Mutating a nanobody against a rhodanese-like protein

The target is a rhodanese-like domain-containing protein from Thermoprotei.

Target sequence: MLIFYPLDLNNIWCYIMSSYIELWDAREVLDLISKGALIIDVRLEAAYAKEHIPGAINIPLKNLEERIEELPRDKPIIVYCTNVDCETSHMAALKLASLGFKNIYRFRPGVKGWEAQGQPVEKSL

Starting nanobody, numbered sequentially rather than by an antibody scheme: QVQLVESGGALVQPGGSLRLSCAASGFTVSNYVMRWYRQAPGKEREWVAGMAPYDGTTSYEDSVKGRFTISRDDARNTVYLQMNSLKPEDTAVYYCNVLKGREYWGQGTQVTVSS

Here is the predicted structure of the unmutated complex.
Amino acid sequence: MLIFYPLDLNNIWCYIMSSYIELWDAREVLDLISKGALIIDVRLEAAYAKEHIPGAINIPLKNLEERIEELPRDKPIIVYCTNVDCETSHMAALKLASLGFKNIYRFRPGVKGWEAQGQPVEKSL
Amino acid sequence: QVQLVESGGALVQPGGSLRLSCAASGFTVSNYVMRWYRQAPGKEREWVAGMAPYDGTTSYEDSVKGRFTISRDDARNTVYLQMNSLKPEDTAVYYCNVLKGREYWGQGTQVTVSS
Repeated sequence: MLIFYPLDLNNIWCYIMSSYIELWDAREVLDLISKGALIIDVRLEAAYAKEHIPGAINIPLKNLEERIEELPRDKPIIVYCTNVDCETSHMAALKLASLGFKNIYRFRPGVKGWEAQGQPVEKSL
Repeated sequence: QVQLVESGGALVQPGGSLRLSCAASGFTVSNYVMRWYRQAPGKEREWVAGMAPYDGTTSYEDSVKGRFTISRDDARNTVYLQMNSLKPEDTAVYYCNVLKGREYWGQGTQVTVSS
């Protein structure tokens, strides 16, 4: 989904193609995963281990570029972090876009929003 | 350890039916998104069907909608793919898949639809 913003370029309305699509509903996340998407927790390993969205792959933002070969280019990629205030997933989505990924989603509510929407969480033990 | 073992692949005539099974161990199938993929000779592996955890909401690739049904038996920890009205273009190796910290794949089971 494209997000359109007005820009003042010689009095012409322009739109900016968004580098990723924001998701707010956990059911949208599940639907995408059901259709082949991968979901990536971009927080540090300690945060992932305490609780994460079931099935999520942990690739901390700081390691994303060096681990990029682990990610398929032909599948949708969903990134998330802690909550709606966490900018780490925004930065991860932009990094993926800069590295040539074209089907990127950001689950804005993060793992806390996931849980608040009544969805179970998983621990790495 | 996570293991997925597919079975049920066979040679069938066009218009026939077949049920594939994916026996899972090392995790509870109802807690994860379970998916079926297929790979025809010389082609890339493609998504076929998926099932969400818990409530089991299903989704299908357009070419199999109305013909294929994904289901699961939580007591047996097994996922199924019921394939009806089979066509020659359904010929492929079928793979079970789970996303649990990484993708896990079974060995695949061959389905051949031919006269």

All structures and binding outcomes here are computed predictions, not laboratory measurements.

1. What is the predicted effect of the binder mutation K100H on binding?

Result: Greatly reduced binding is predicted, so the starting design remains the parent. K100, in CDR3, only grazes target G55 and E122, yet with histidine there the nanobody cannot be placed reliably on the target. Histidine is shorter and mostly uncharged, but such light contacts do not explain so large a loss.

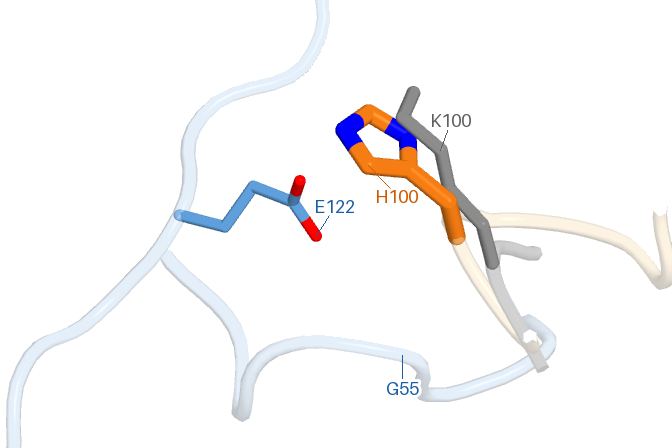
K100H beside target G55 and E122, with the old side chain in gray, the new one in orange and target residues in blue. In every panel, a dashed line is a polar contact in that particular model; the text follows the consensus of the predictions, so the two can differ.

2. Is Y32T an improvement or a regression over the parent?

Result: A large regression in predicted binding, and the mutation is dropped. Y32, in CDR1, rests against target G55 and E122 and hydrogen-bonds to the latter. The threonine variant has no dependable binding mode, perhaps because its short side chain cannot reach the surface that the ring covers.

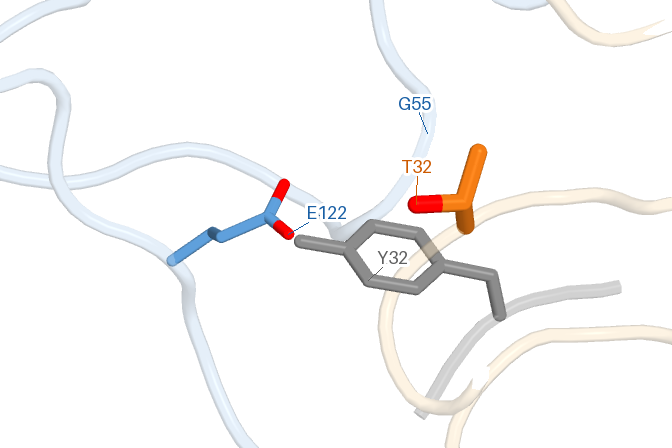
Y32T with target G55 and E122.

3. Does R35S+Y54F make the nanobody a weaker binder?

Result: Yes, a far weaker one in the model, and neither mutation is kept. R35, in CDR1, hydrogen-bonds to the backbone of target I33, G36 and A37, where a helix runs into a loop, while Y54 in CDR2 lies against target P120. No convincing complex emerges for the variant. Losing arginine's reach and hydrogen-bond donors seems more disruptive than losing a tyrosine hydroxyl, but this round cannot separate the two.

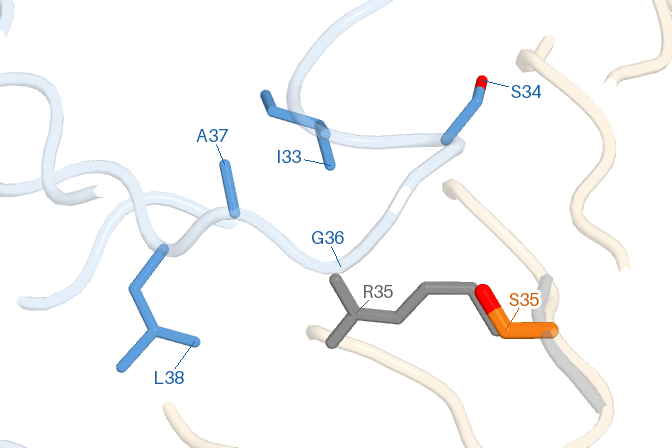
R35S laid onto the parent's pose, with target I33, S34, G36, A37 and L38.

4. What does V29F do to binding?

Result: Predicted binding is greatly enhanced, and this variant becomes the parent. Neither valine nor phenylalanine at this CDR1 position makes a lasting contact with the target. Nearby, however, binder N31 now meets target P120, Y32 meets target P54 and R35 meets target S34. R35 also no longer sits close to the like-charged target K75. The larger ring may act indirectly, bracing CDR1 in a shape that fits better.

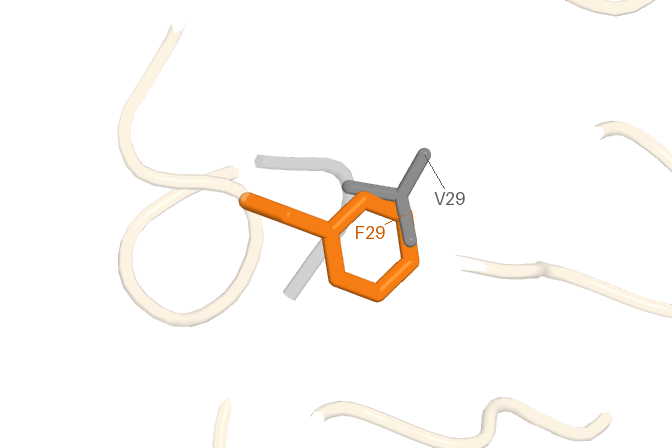
V29F, with no target residue near enough to be drawn.

5. Is G50H a step forward or back from the parent?

Result: A long step back in predicted binding, so glycine stays. G50, in CDR2, just brushes target S34, and with histidine the model finds no reliable fit. There is probably too little room for a ring between this part of the binder and the end of the target helix.

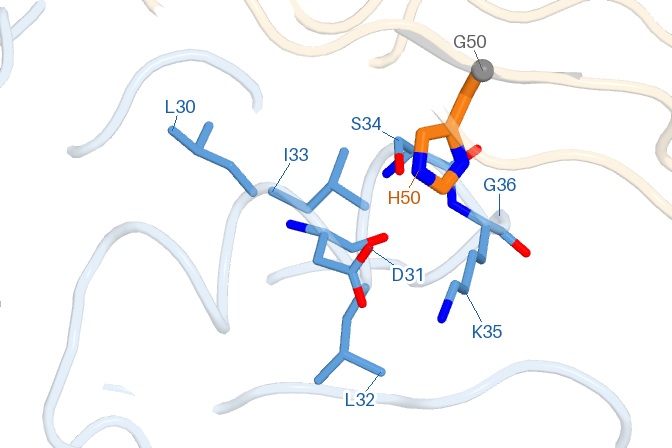
G50H laid onto the parent's pose, with target residues L30 through G36.

6. Would N31L+Y32L weaken binding?

Result: No, it is predicted to strengthen it, and both CDR1 mutations join the parent. L31 lies against target P120 as the asparagine does, while L32 keeps the tyrosine's contact with target P54 and gives up the one with G55. Elsewhere, binder K100 gains a salt bridge to target E122, although R35 loses its contact with target S34 and is again near target K75. Leucines plausibly suit the nonpolar proline rings, and the salt bridge may help, but neither mutation can be credited alone.

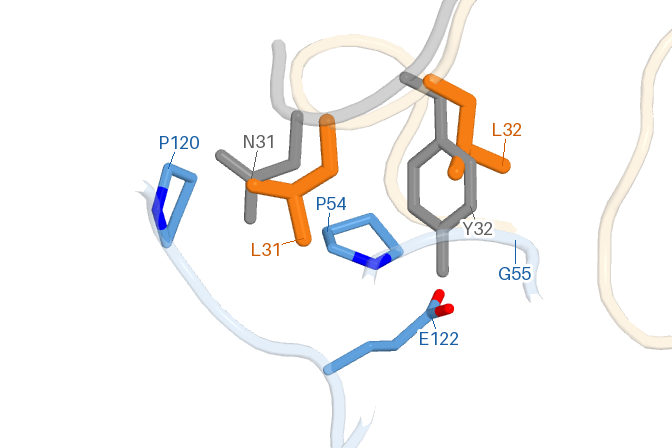
N31L+Y32L with target P54, G55, P120 and E122.

7. How does L32Y+K100G affect binding?

Result: Computed binding is sharply reduced, and the parent stands. The restored tyrosine touches target G55 and E122 as well as P54 and hydrogen-bonds to E122, while binder R35 regains its contact with target S34. Glycine at position 100, however, loses the salt bridge to target E122 and only skims G55. The lost charge pair may outweigh the added contacts, though the two mutations are not tested separately.

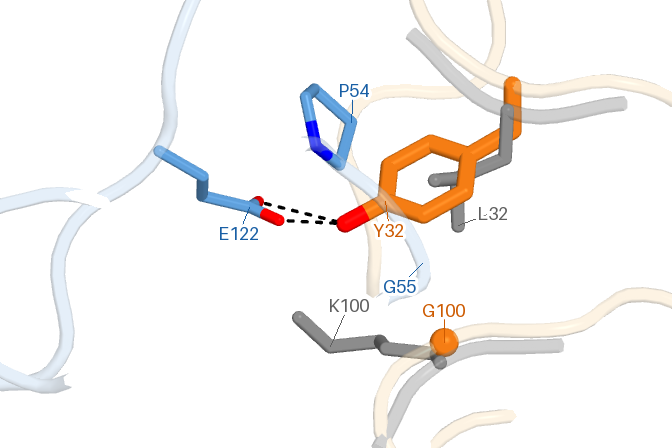
L32Y+K100G with target P54, G55 and E122.

8. In terms of binding, is G101T an improvement or a regression?

Result: A severe predicted regression, and it is discarded. G101, in CDR3, forms a backbone-to-backbone hydrogen bond with target G55, whereas the threonine variant cannot be positioned with confidence. Such a bond brings the two main chains close together, which probably leaves little space for a branched side chain.

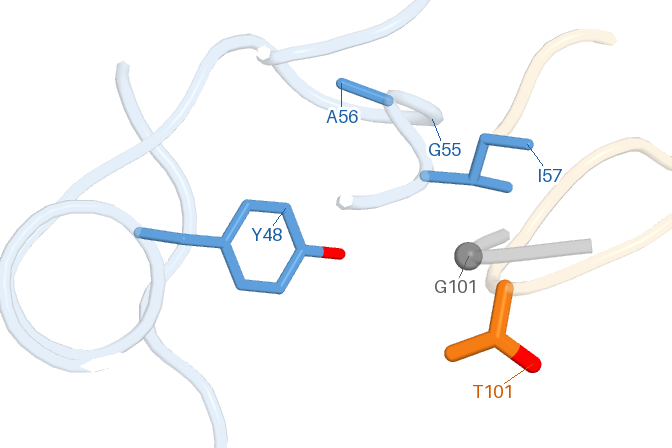
G101T with target Y48, G55, A56 and I57.

9. Is the Y54D+E103Y variant a weaker binder than the parent?

Result: Yes, it is expected to be much weaker, and both mutations are dropped. In the parent, Y54 covers target P120, and E103 in CDR3 lies along target L38 while forming a salt bridge with K75. The variant has no trustworthy bound arrangement. Aspartate is a poor partner for a proline ring and tyrosine cannot supply glutamate's charge, so either mutation or both could be responsible.

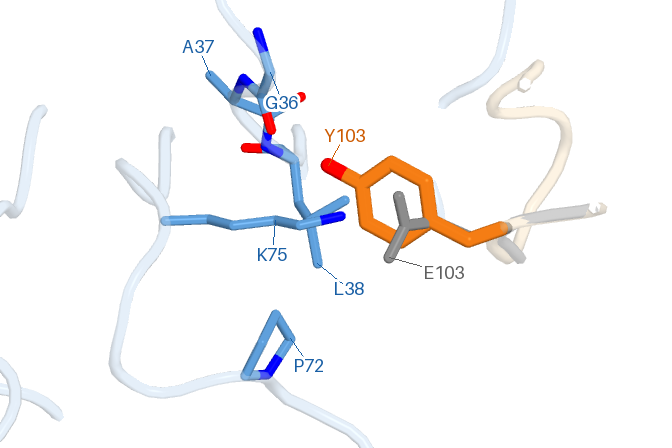
E103Y laid onto the parent's pose, with target G36, A37, L38, P72 and K75.

10. What is the consequence of S59D for binding?

Result: Modelled binding is much reduced, so serine stays. In the parent, S59 in CDR2 hydrogen-bonds to target D31 and S34 and leans on K35. Aspartate still touches that lysine, but it loses both hydrogen bonds and puts a negative charge beside target D31. Repulsion and the missing hydroxyl donor probably outweigh any attraction to the lysine.

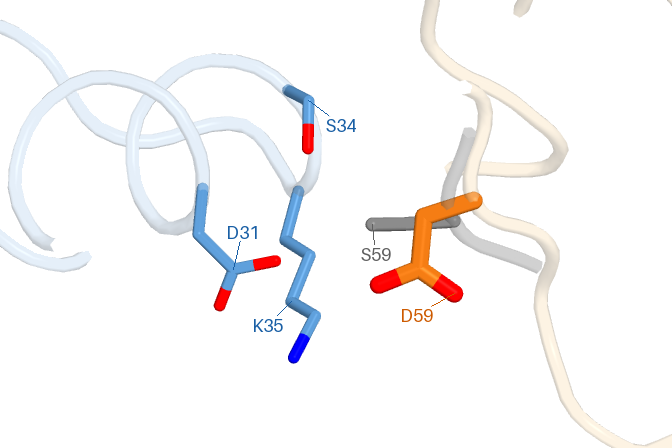
S59D with target D31, S34 and K35.

11. Does L31F improve on the parent or fall behind it?

Result: It falls behind in predicted binding, and leucine is retained. Both side chains rest on target P120, and the variant even restores the contact between binder R35 and target S34. The contacts do not account for the decline.

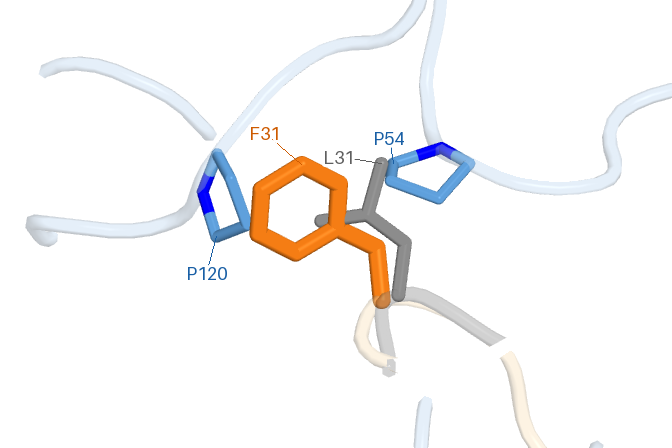
L31F with target P54 and P120.

12. Does G101V loosen the nanobody's hold on the target?

Result: Yes, greatly, according to the model, and the parent is unchanged. Glycine's main-chain hydrogen bond to target G55 gives way to a complex too uncertain to interpret. Nonpolar valine fares like the polar threonine of round 8, which suggests that the difficulty is branched bulk or restricted backbone shape, whatever the polarity.

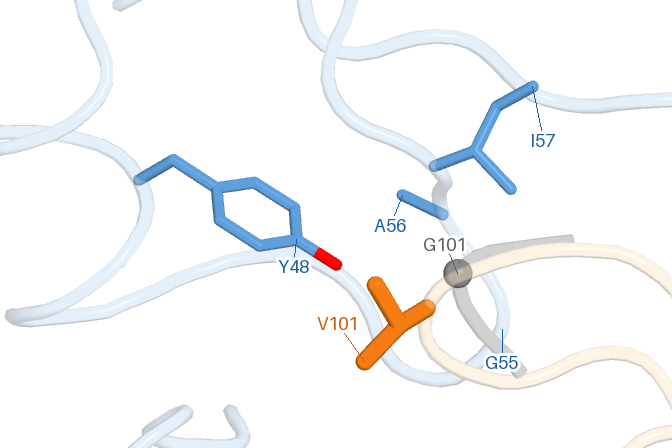
G101V with target Y48, G55, A56 and I57.

13. What happens to binding with K100N?

Result: It is predicted to drop steeply, so lysine stays. K100 forms a salt bridge with target E122 in this parent, and with the shorter, neutral asparagine no reliable complex is found. Together with the histidine and glycine variants, this suggests a preference for a long, positive side chain. The salt bridge may not be the whole reason, since lysine already matters in round 1, before that bridge appears.

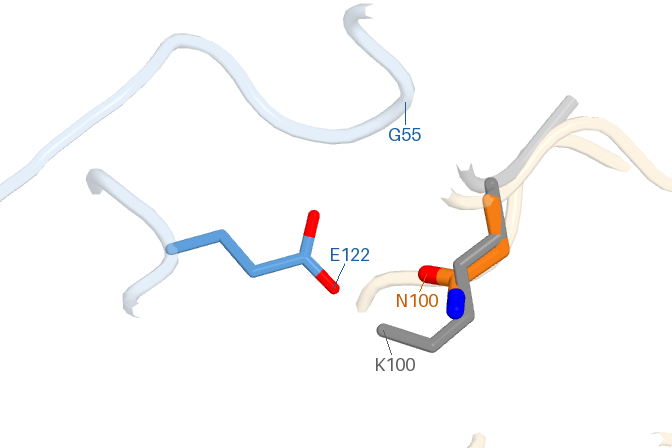
K100N with target G55 and E122.

14. Is L32S a gain or a loss relative to the parent?

Result: A large loss in computed binding, and it is not kept. Leucine sits against target P54, whereas serine makes no persistent contact. The effect extends to CDR3, where L99 loses target I57, K100 loses its salt bridge to target E122 and G101 loses its hydrogen bond to target G55. Taken with Y32T, this suggests that bulk at position 32 helps seat the neighbouring loop too.

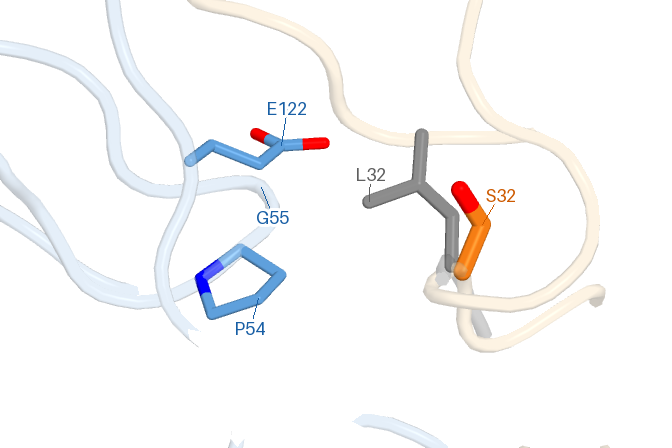
L32S with target P54, G55 and E122.

15. Might V33L make this a weaker binder?

Result: Yes, far weaker by prediction, so valine remains. V33, in CDR1, nestles against I33 and S34 of the target helix, while the leucine variant has no well-defined placement. Both side chains are hydrophobic, so leucine's extra length and different branching are the likely obstacles.

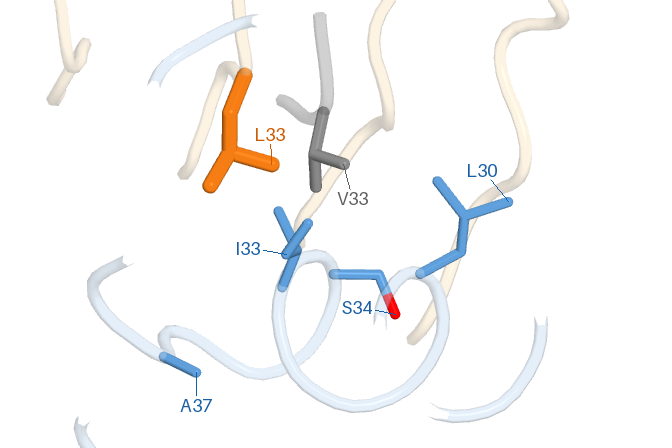
V33L with target L30, I33, S34 and A37.

16. How does binding respond to D55T?

Result: Enhanced binding is predicted, and the mutation is carried forward. D55, in CDR2, forms a salt bridge with target R27 in the starting design, but it has no stable contact in the current parent, and neither does threonine. The one change elsewhere is that binder R35 is no longer close to target K75. That may ease repulsion, but no direct contact explains the gain.

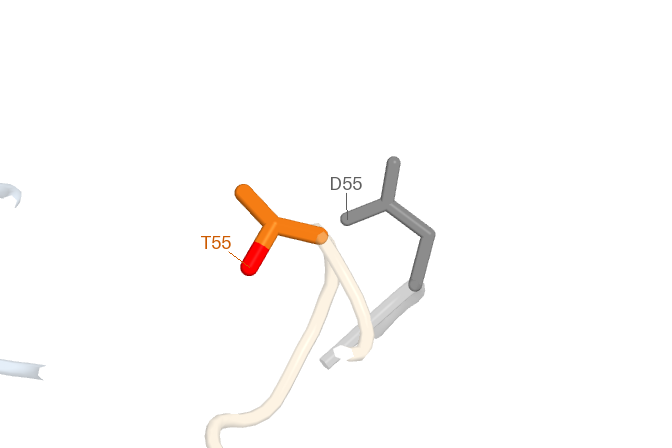
D55T, with no target residue close enough to be shown.

17. Is L99V an improvement or a regression over the parent?

Result: A large regression in modelled binding, and leucine is kept. L99, in CDR3, spans target L38, G55 and I57. Valine holds on to the two hydrophobic residues but no longer reaches the glycine, and binder R35 is once more near target K75. This patch appears to need leucine's length as well as its nonpolar character.

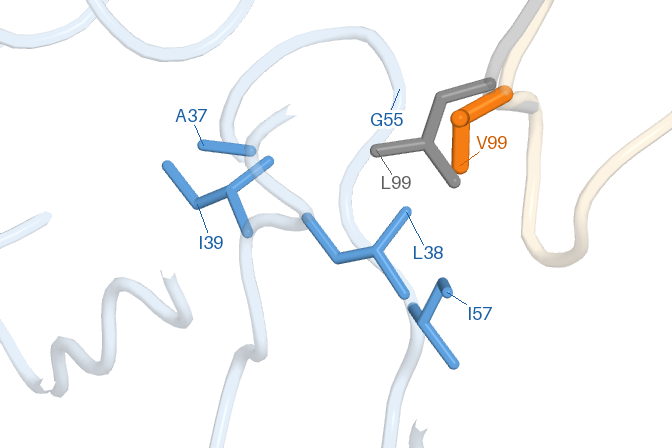
L99V with target A37, L38, I39, G55 and I57.

18. Does P53E weaken binding to the target?

Result: Yes, predicted binding is far weaker, and proline stays. P53, in CDR2, has only a glancing contact with target L30, and glutamate finds no consistent partner. Binder L32 loses target P54, V33 loses target S34 and G101 loses its hydrogen bond to target G55. Meanwhile, framework Y37 touches and hydrogen-bonds to target K75, which is also close to binder R35 again. Such scattered changes suggest that the nanobody shifts, perhaps because proline's rigidity helps shape CDR2.

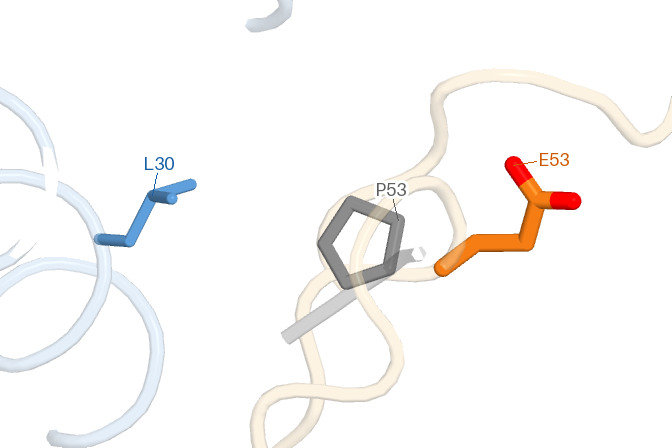
P53E with target L30.

The best design overall is V29F+N31L+Y32L+D55T. It is predicted to bind far better than the starting nanobody, and its interface is modelled with confidence.

Final sequence: QVQLVESGGALVQPGGSLRLSCAASGFTFSLLVMRWYRQAPGKEREWVAGMAPYTGTTSYEDSVKGRFTISRDDARNTVYLQMNSLKPEDTAVYYCNVLKGREYWGQGTQVTVSS

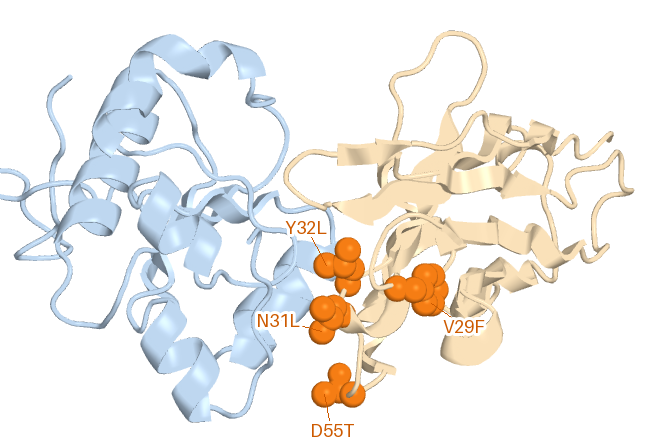
The whole final complex, with the target in pale blue, the binder in pale orange and the side chains that differ from the start as orange spheres.

What does this target want from a binder? Around the end of its helix, from D31 to A37, the predictions favor hydrogen bonding and a close fit. Binder R35 bonds to the backbone of target I33, G36 and A37, and framework W47, never mutated here, bonds to the backbone of target S34. Beside them, the favored binder residues are small: valine at 33, glycine at 50 and a neutral serine at 59, facing target D31.

On the adjoining surface, the predictions favor nonpolar side chains of matching size, flanked by complementary charges. Binder L31 and Y54 cover target P120, L32 covers target P54, and L99 spans target L38, G55 and I57. Binder G101 pairs with the backbone of target G55, while K100 and E103 form salt bridges with target E122 and K75, respectively. Binder F29, P53 and T55 are also favored despite little or no direct contact, possibly through their effects on loop shape.

The predictions argue against adding bulk at binder positions 33, 50 and 101, shrinking the leucines at 32 and 99, placing phenylalanine at 31, introducing acidic residues at 53 or 59, and replacing K100. They also favor keeping R35, Y54 and E103, although the evidence for those three comes only from paired mutations.